# A minibinder against a Lachnospiraceae cupin

The target is a cupin from Lachnospiraceae.

Target sequence: MKKYSWDGKKGFGVFEESGQWRIAHHVYEETVNGMAAAGTWGIHRDSDEVFVLIRGSAALAVKGAEEDGRMSVFQLEKKQIYMVEAGEPHILILKEDTEVLVIENRNMDNSVKFAAQPEEKEKIETFMKGDIVA

Starting minibinder: SNKDIRKVLYELIPLIRELTKSLSREETAEIIVKRVLEKAKEYGFSKAEIRELKALGYYLIDRMLKLGPDNVDVTVDYDEKTGEMILPVTPK

Modelled complex:
């Protein structure tokens, strides 16, 4: 049995690699995973990617053929598990004081990046502002 | 593979450009999705690669409809250092 704890390091990190998969995390860092970094869609070809909100507030934006290529933005909720499928464009956005658990393949190199459209970035920004303001 | 995906994207770009001159988003998307599925059978693309191509197809359709099909440059770059594929879509 192994136990892992968040150690306060910001940004993306890896707790452990186990066979073909890894336990990773995001901790808020504006230039890495905050709104300032939310300008690029990512696709991973070789892995699904699981997100679990541990603490704070985060959103997940996705695009998919099932949505006719349209963007959806979701607030990560407690006790919910979110899986981005291989081939699915996504952006994860954290607010201050936020920690997110990540489960994924140990190798995530086979990927695609493309710029979010100005309209998409504005939609994400508006969503994040509404979530802050109760 | 990257090479096969890039080859299919370069075939799709001129097709999307031509279709968006006269067709709606939905009409263009129907044709492009069918073409993606045909190419998937030809190249043996995975489920993930098919999902990627559909998503990039919609992205290209939306950019060309927004900016005008003749006002958009599209390239498919490959970063050999990171292994990432990068799809710049720039106004002319």

No experimental data stand behind these structures or binding outcomes; all are predictions.

## Helix 3 and its neighbours

Round 1. Carrying A55V and M85S, the predicted complex appears less stable than the parent, here the starting design. The binder's A55, in helix 3, rests on target P89; valine also reaches target K63 and A65. In the binder's strand 2, M85 packs against target V112 and forms backbone hydrogen bonds with target S111 and K113. Serine keeps only the K113 bond, and neighbouring links to K113 disappear. Weaker strand pairing may contribute, but neither mutation is isolated.

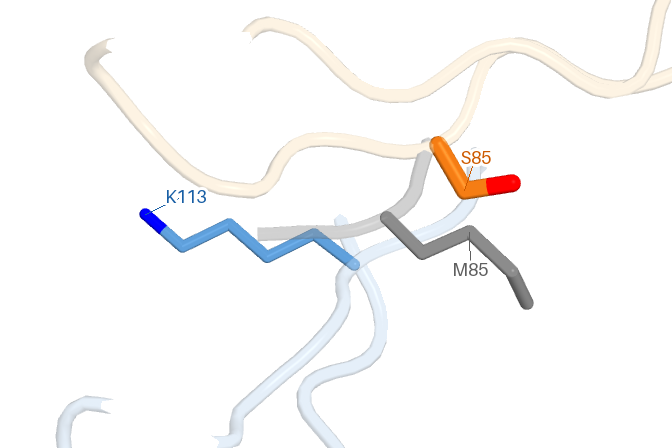
M85S near target K113, with the old binder overlaid on the new pose, the old side chain gray, the new one orange and target residues blue. Here and below, any dashes link polar atoms that lie close in one sampled model; a bond that most other predictions lack is treated as absent in the text.

Round 2. Modeling suggests that, upon K3E and Y59F, the binder gains affinity. Position 3, in helix 1, makes no lasting target contact with either residue. Y59, in helix 3, lies against target F114 and Q117 and hydrogen-bonds to the backbone of target A115. Phenylalanine keeps only F114, while binder L56 gains target V112. A plain aromatic ring may suit this hydrophobic patch, though K3E could share the credit. Both mutations enter the parent.

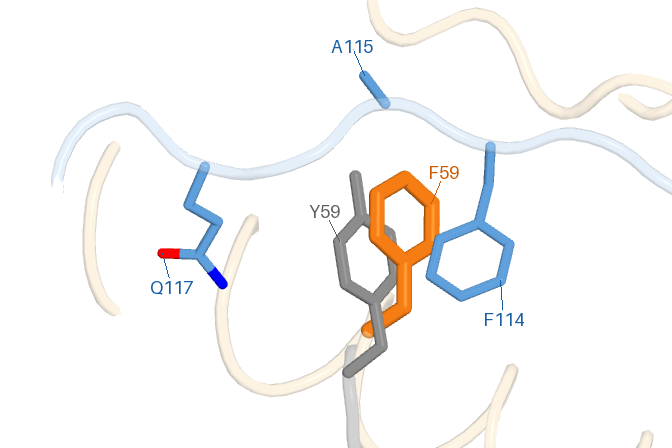
Y59F with target F114, A115 and Q117.

Round 3. The A55T variant shows a large loss in predicted affinity. Threonine keeps alanine's contact with target P89 and adds target K63, but binder L56 comes off target V112. The likely reading is that a branched side chain crowds a spot where helix 3 needs to lie close. The parent is unchanged.

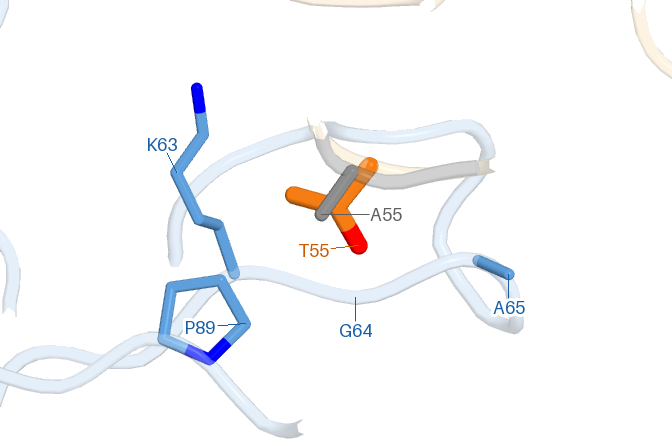
A55T among target K63, G64, A65 and P89.

Round 4. With R25H and A55V, the modelled grip on the target is much looser. R25, in helix 2, hydrogen-bonds to the backbone of target D68, and the shorter histidine makes no stable contact. V55 again spreads onto target K63 and A65, and binder L56 again loses target V112, despite new hydrogen bonds further along helix 3. This fits crowding at position 55, although the missing arginine may also cost something.

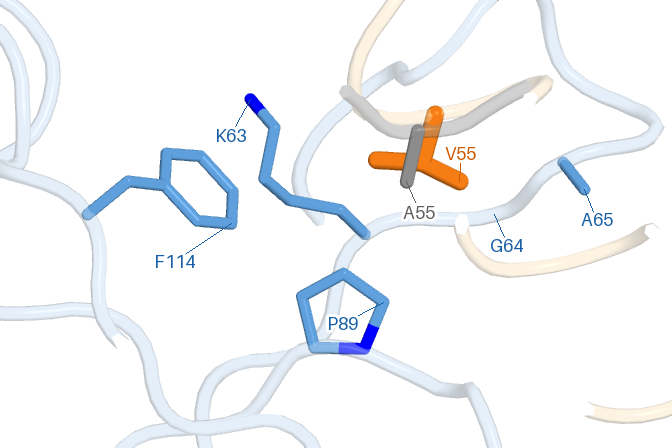
A55V with target K63, G64, A65, P89 and F114.

## Strand 2 and the adjoining surfaces

Round 5. With I86V in place, the binder is predicted to bind about as well as the parent. The binder's I86, in strand 2, leans on target K113, which the smaller valine only grazes. That packing seems to matter little, and both residues are β-branched and comfortable in a strand. The parent keeps isoleucine.

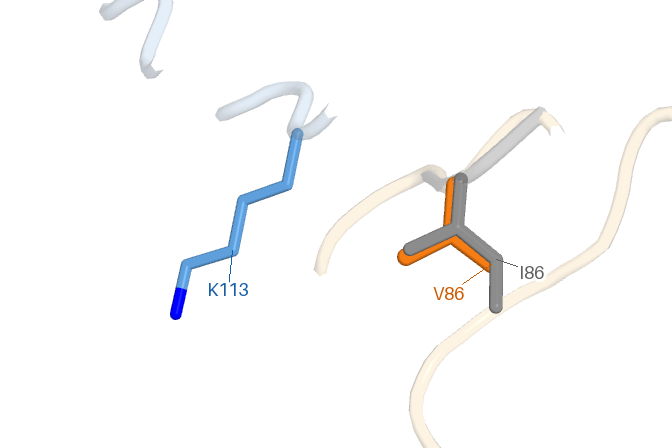
I86V beside target K113.

Round 6. Carrying L87W, the predicted complex appears far less stable than the parent. The binder's L87, in the loop after strand 2, just brushes target V112 and K113; tryptophan merely brushes target F114 instead. Other contacts rearrange, with binder L56 losing target V112 and binder E52 losing its packing on target R45. The large ring may disturb the binder's seating, but its own faint contacts do not explain so large a drop.

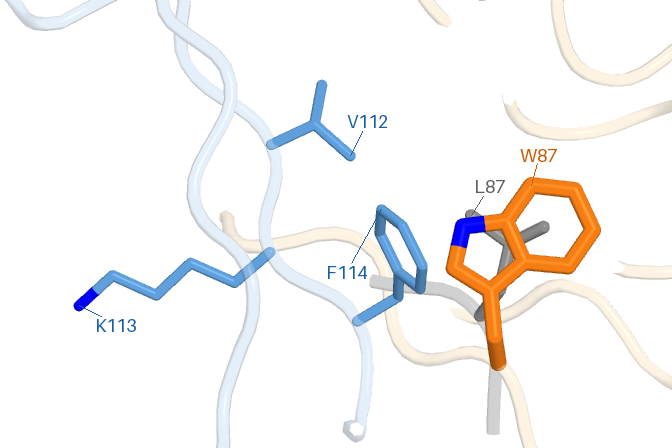
L87W near target V112, K113 and F114.

Round 7. Upon I5V, F59L and K66R, the binder loses modelled affinity. In helix 1, V5 gives up isoleucine's marginal contact with target R45. In helix 3, L59 still meets target F114, and R66 keeps lysine's salt bridge to target E119 without its packing. Binder E52 and L56 also lose their contacts with target I43 and V112, respectively. Leucine may cover F114 less well than an aromatic ring, but the mutations cannot be separated.

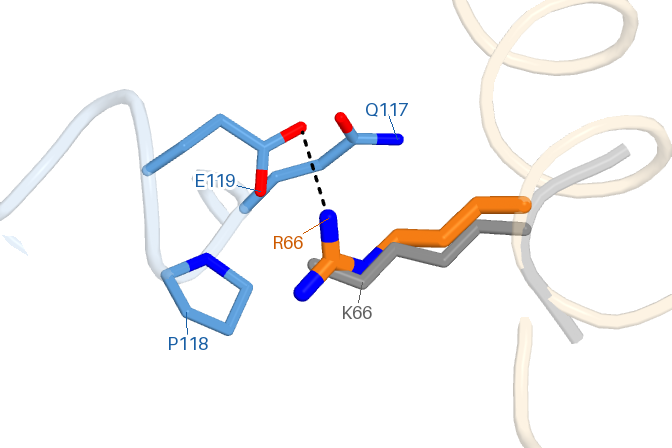
K66R with target Q117, P118 and E119.

Round 8. The G83K variant shows a gain in predicted affinity. The binder's G83, in strand 2, has no persistent contact. Lysine packs against target D109, forms a salt bridge with it, and makes a backbone hydrogen bond to target N110. The gain could come from the complementary charge, from firmer strand pairing once the flexible glycine is gone, or from both. G83K joins the parent.

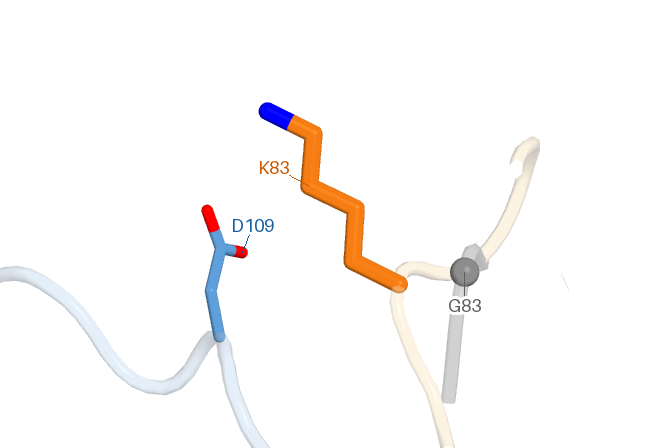
G83K next to target D109.

Round 9. With E27Q and I86T, the modelled grip is no tighter or looser than before. Position 27, in helix 2, stays clear of the target either way. T86 packs on target K113, which isoleucine only skims in this parent, while binder E84 loses its packing on target S111. Position 86 again seems tolerant of a β-branched substitute, even a polar one. Neither mutation is kept.

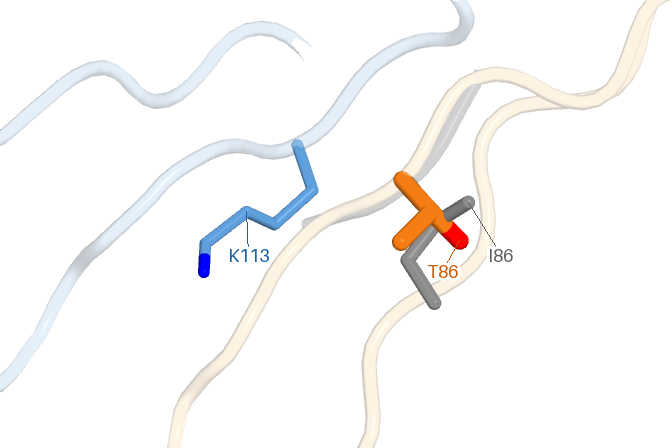
I86T beside target K113.

## The central patch and the flanking loops

Round 10. With L56M in place, the binder is predicted to bind far worse. L56, in helix 3, bridges target V112 and F114, whereas methionine touches only F114. Both side chains are hydrophobic, so shape is the probable difference: leucine's forked tip may fill this patch better than a linear, flexible chain. The parent keeps leucine.

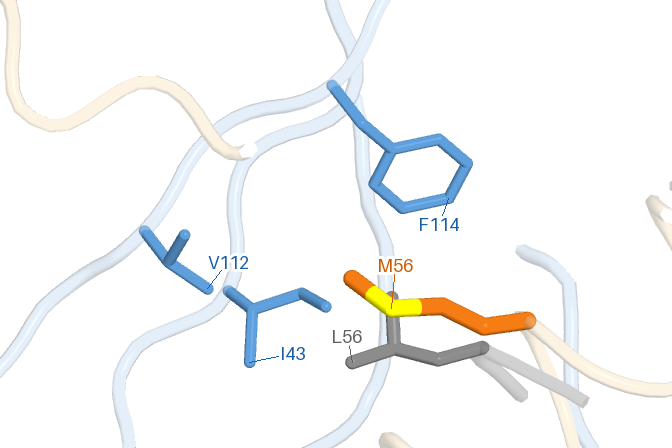
L56M with target I43, V112 and F114.

Round 11. Carrying R25L and L87Q, the predicted complex appears far less stable than the parent. Leucine at 25 cannot make arginine's hydrogen bond to the backbone of target D68, though it removes a positive charge near target R70. Q87 loses leucine's light contacts with target V112 and K113. The binder shifts position, and its L56 and F59 leave target V112 and F114, respectively. Either mutation could be what unseats this hydrophobic centre.

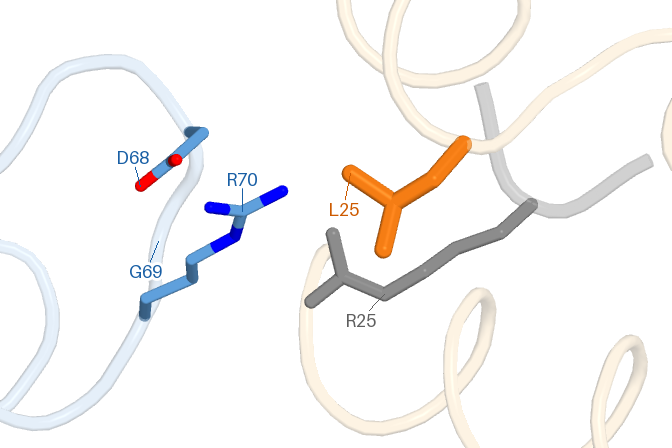
R25L near target D68, G69 and R70.

Round 12. Modeling suggests that, upon Y10D, R25A and K83G, the binder loses much of its affinity. Position 10, in helix 1, is out of contact before and after, so any effect there is presumably indirect. A25 drops the hydrogen bond to target D68, and G83 gives up the links to target D109 and N110. Undoing the gain of round 8 probably explains part of the loss, with the other shares unresolved.

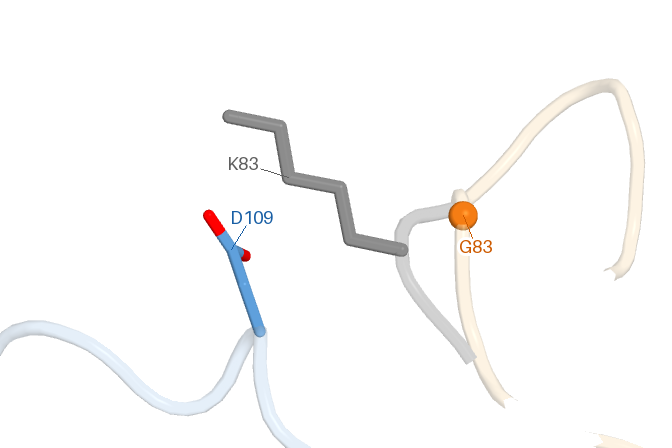
K83G next to target D109.

## Along helix 3 and the strand edge

Round 13. The variant with E52K, Y58W and R63K shows a large loss in predicted affinity. In the parent, binder E52 packs on target I43 and R45 and forms a salt bridge with R45. Binder Y58 covers target D68 and G69, and binder R63 hydrogen-bonds to target Q117. The variant cannot be placed reliably, so its contacts are unknown. Repulsion between the new K52 and target R45 is a reasonable but unproven suspect.

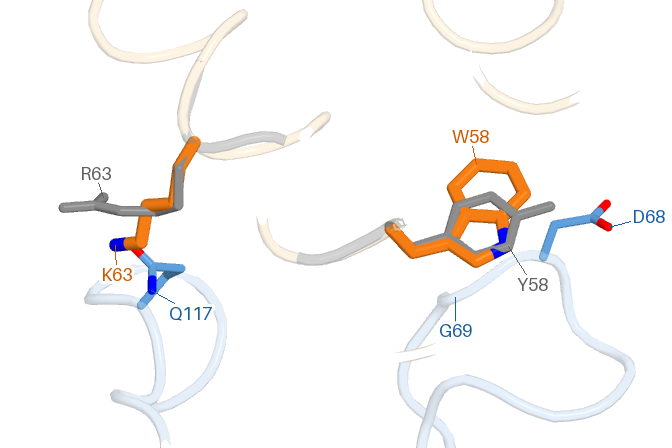
Y58W and R63K with target D68, G69 and Q117, the variant overlaid on the parent's pose.

Round 14. The R63M variant's modelled grip is about as tight as before. Methionine preserves arginine's packing against target Q117 but not its hydrogen bond. Neither that bond nor the positive charge appears essential at this helix 3 position. The parent stays as it is.

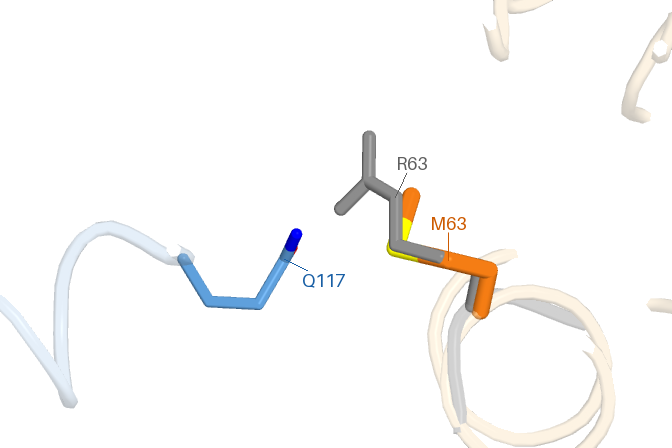
R63M beside target Q117.

Round 15. With A48K in place, the binder is predicted to bind worse. The binder's A48, in helix 3, sits against target A86. Lysine keeps that contact, packs on target R45, hydrogen-bonds to its backbone and forms a salt bridge with target D46. These added contacts do not explain the decline; confining a long, positive side chain beside R45 may cost more than they return.

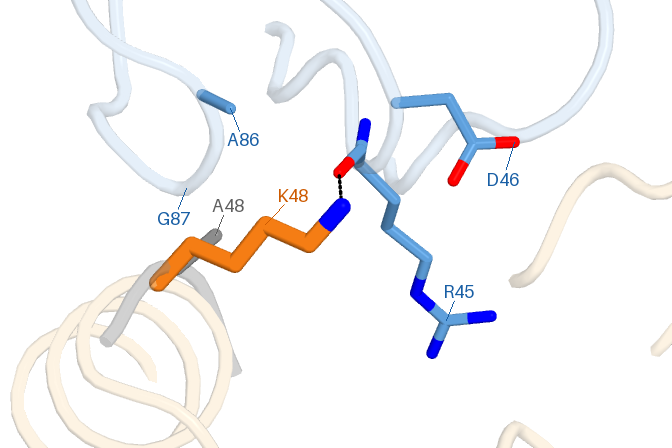
A48K with target R45, D46, A86 and G87.

Round 16. Carrying E52F, F59R and L87Q, the predicted complex appears far less stable than the parent. F52 packs on target I43, R45 and V112 but cannot form glutamate's salt bridge to R45. R59 stays on target F114 and hydrogen-bonds to the backbone of target A115, while Q87 only grazes target K113 and F114. Binder L56 loses both V112 and F114. The missing salt bridge and the disrupted hydrophobic patch probably both matter, though no single mutation can be blamed.

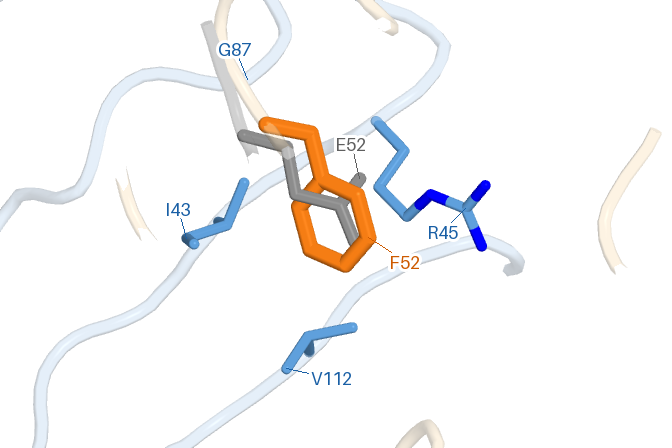
E52F among target I43, R45, G87 and V112.

Round 17. Upon R63E, K66R and I86T, the binder gains modelled affinity. E63 keeps a hydrogen bond to target Q117, and R66 packs on target P118 in place of lysine's salt bridge to target E119. T86, like isoleucine, hardly meets target K113. Nearby, binder K83 and E84 gain hydrogen bonds to target S111 while losing some packing. I86T was part of a neutral variant and K66R part of a weaker one, so the benefit may depend on the combination. All three enter the parent.

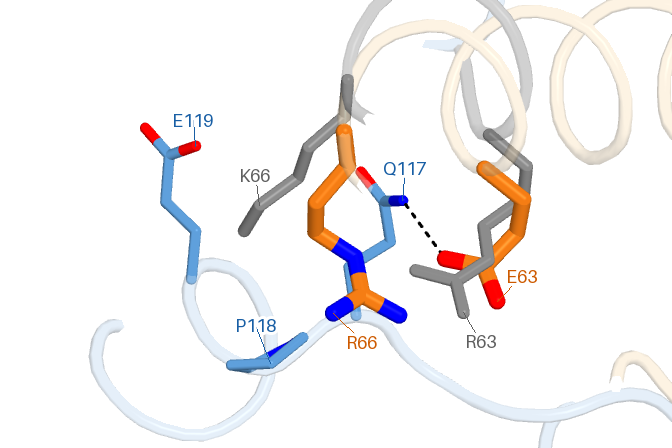
K66R and R63E with target Q117, P118 and E119.

Round 18. The E52P variant shows a large loss in predicted affinity. Proline still touches target I43 and R45 and adds target G87, but the salt bridge to R45 is gone, as is binder R51's hydrogen bond to the backbone of target A86. Proline may also distort helix 3. Every replacement tried at 52 removes the negative charge, which suggests that the pairing with R45 matters. The parent keeps glutamate.

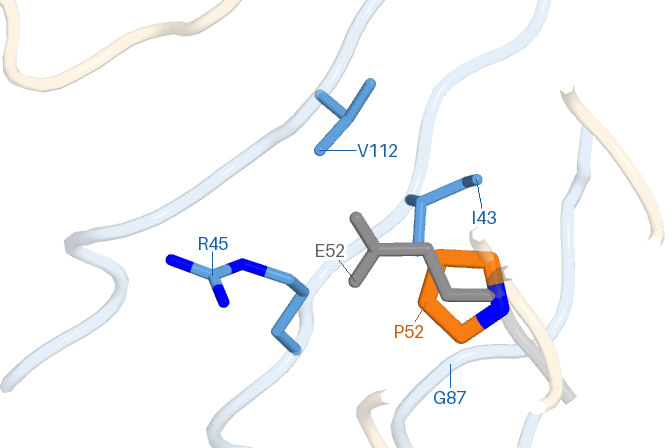
E52P among target I43, R45, G87 and V112.

## What this target wants

The best design is the round 17 parent, carrying K3E, Y59F, R63E, K66R, G83K and I86T. It is predicted to bind far better than the start, and its interface is modelled with confidence.

Final sequence: SNEDIRKVLYELIPLIRELTKSLSREETAEIIVKRVLEKAKEYGFSKAEIRELKALGYFLIDEMLRLGPDNVDVTVDYDEKTKEMTLPVTPK

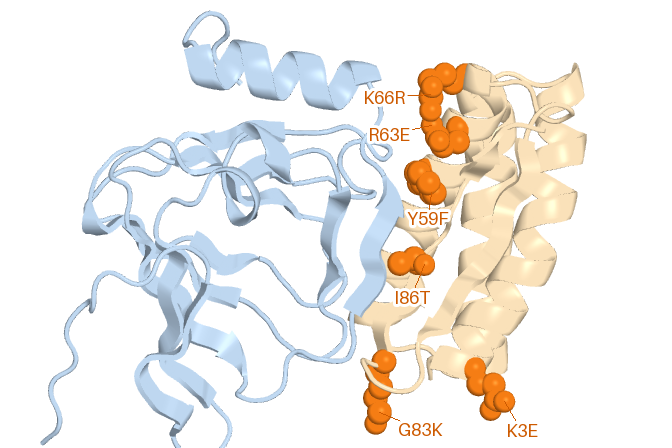
The whole final complex, with the target pale blue, the binder pale orange and side chains that differ from the start as orange spheres.

The predictions favor a closely seated helix 3, with a small alanine at 55 against target P89, leucine at 56 across target V112 and F114, and glutamate at 52 paired with target R45. Phenylalanine at 59 appears to suit target F114, though it was never tested alone. Binder R51 on target E85, and Y58 on target D68 and G69, also line the interface, but their individual worth is untested.

They also favor strand 2 paired with target S111 to K113, with M85 packing on target V112 and lysine rather than glycine at 83. That lysine's salt bridge to target D109 is not among the final contacts, so its backbone role may count as much as its charge. Arginine at 25, reaching the backbone of target D68, is worth keeping, although its replacements all came with other mutations. Positions 63 and 86 are more forgiving, and the best design combines E63 and T86 with R66 on target P118.

The predictions argue against branched side chains at 55, methionine at 56, lysine at 48, losing the acid at 52 and replacing the loop leucine at 87. Added contacts alone are a poor guide here, especially when they come at the cost of L56's hold on target V112.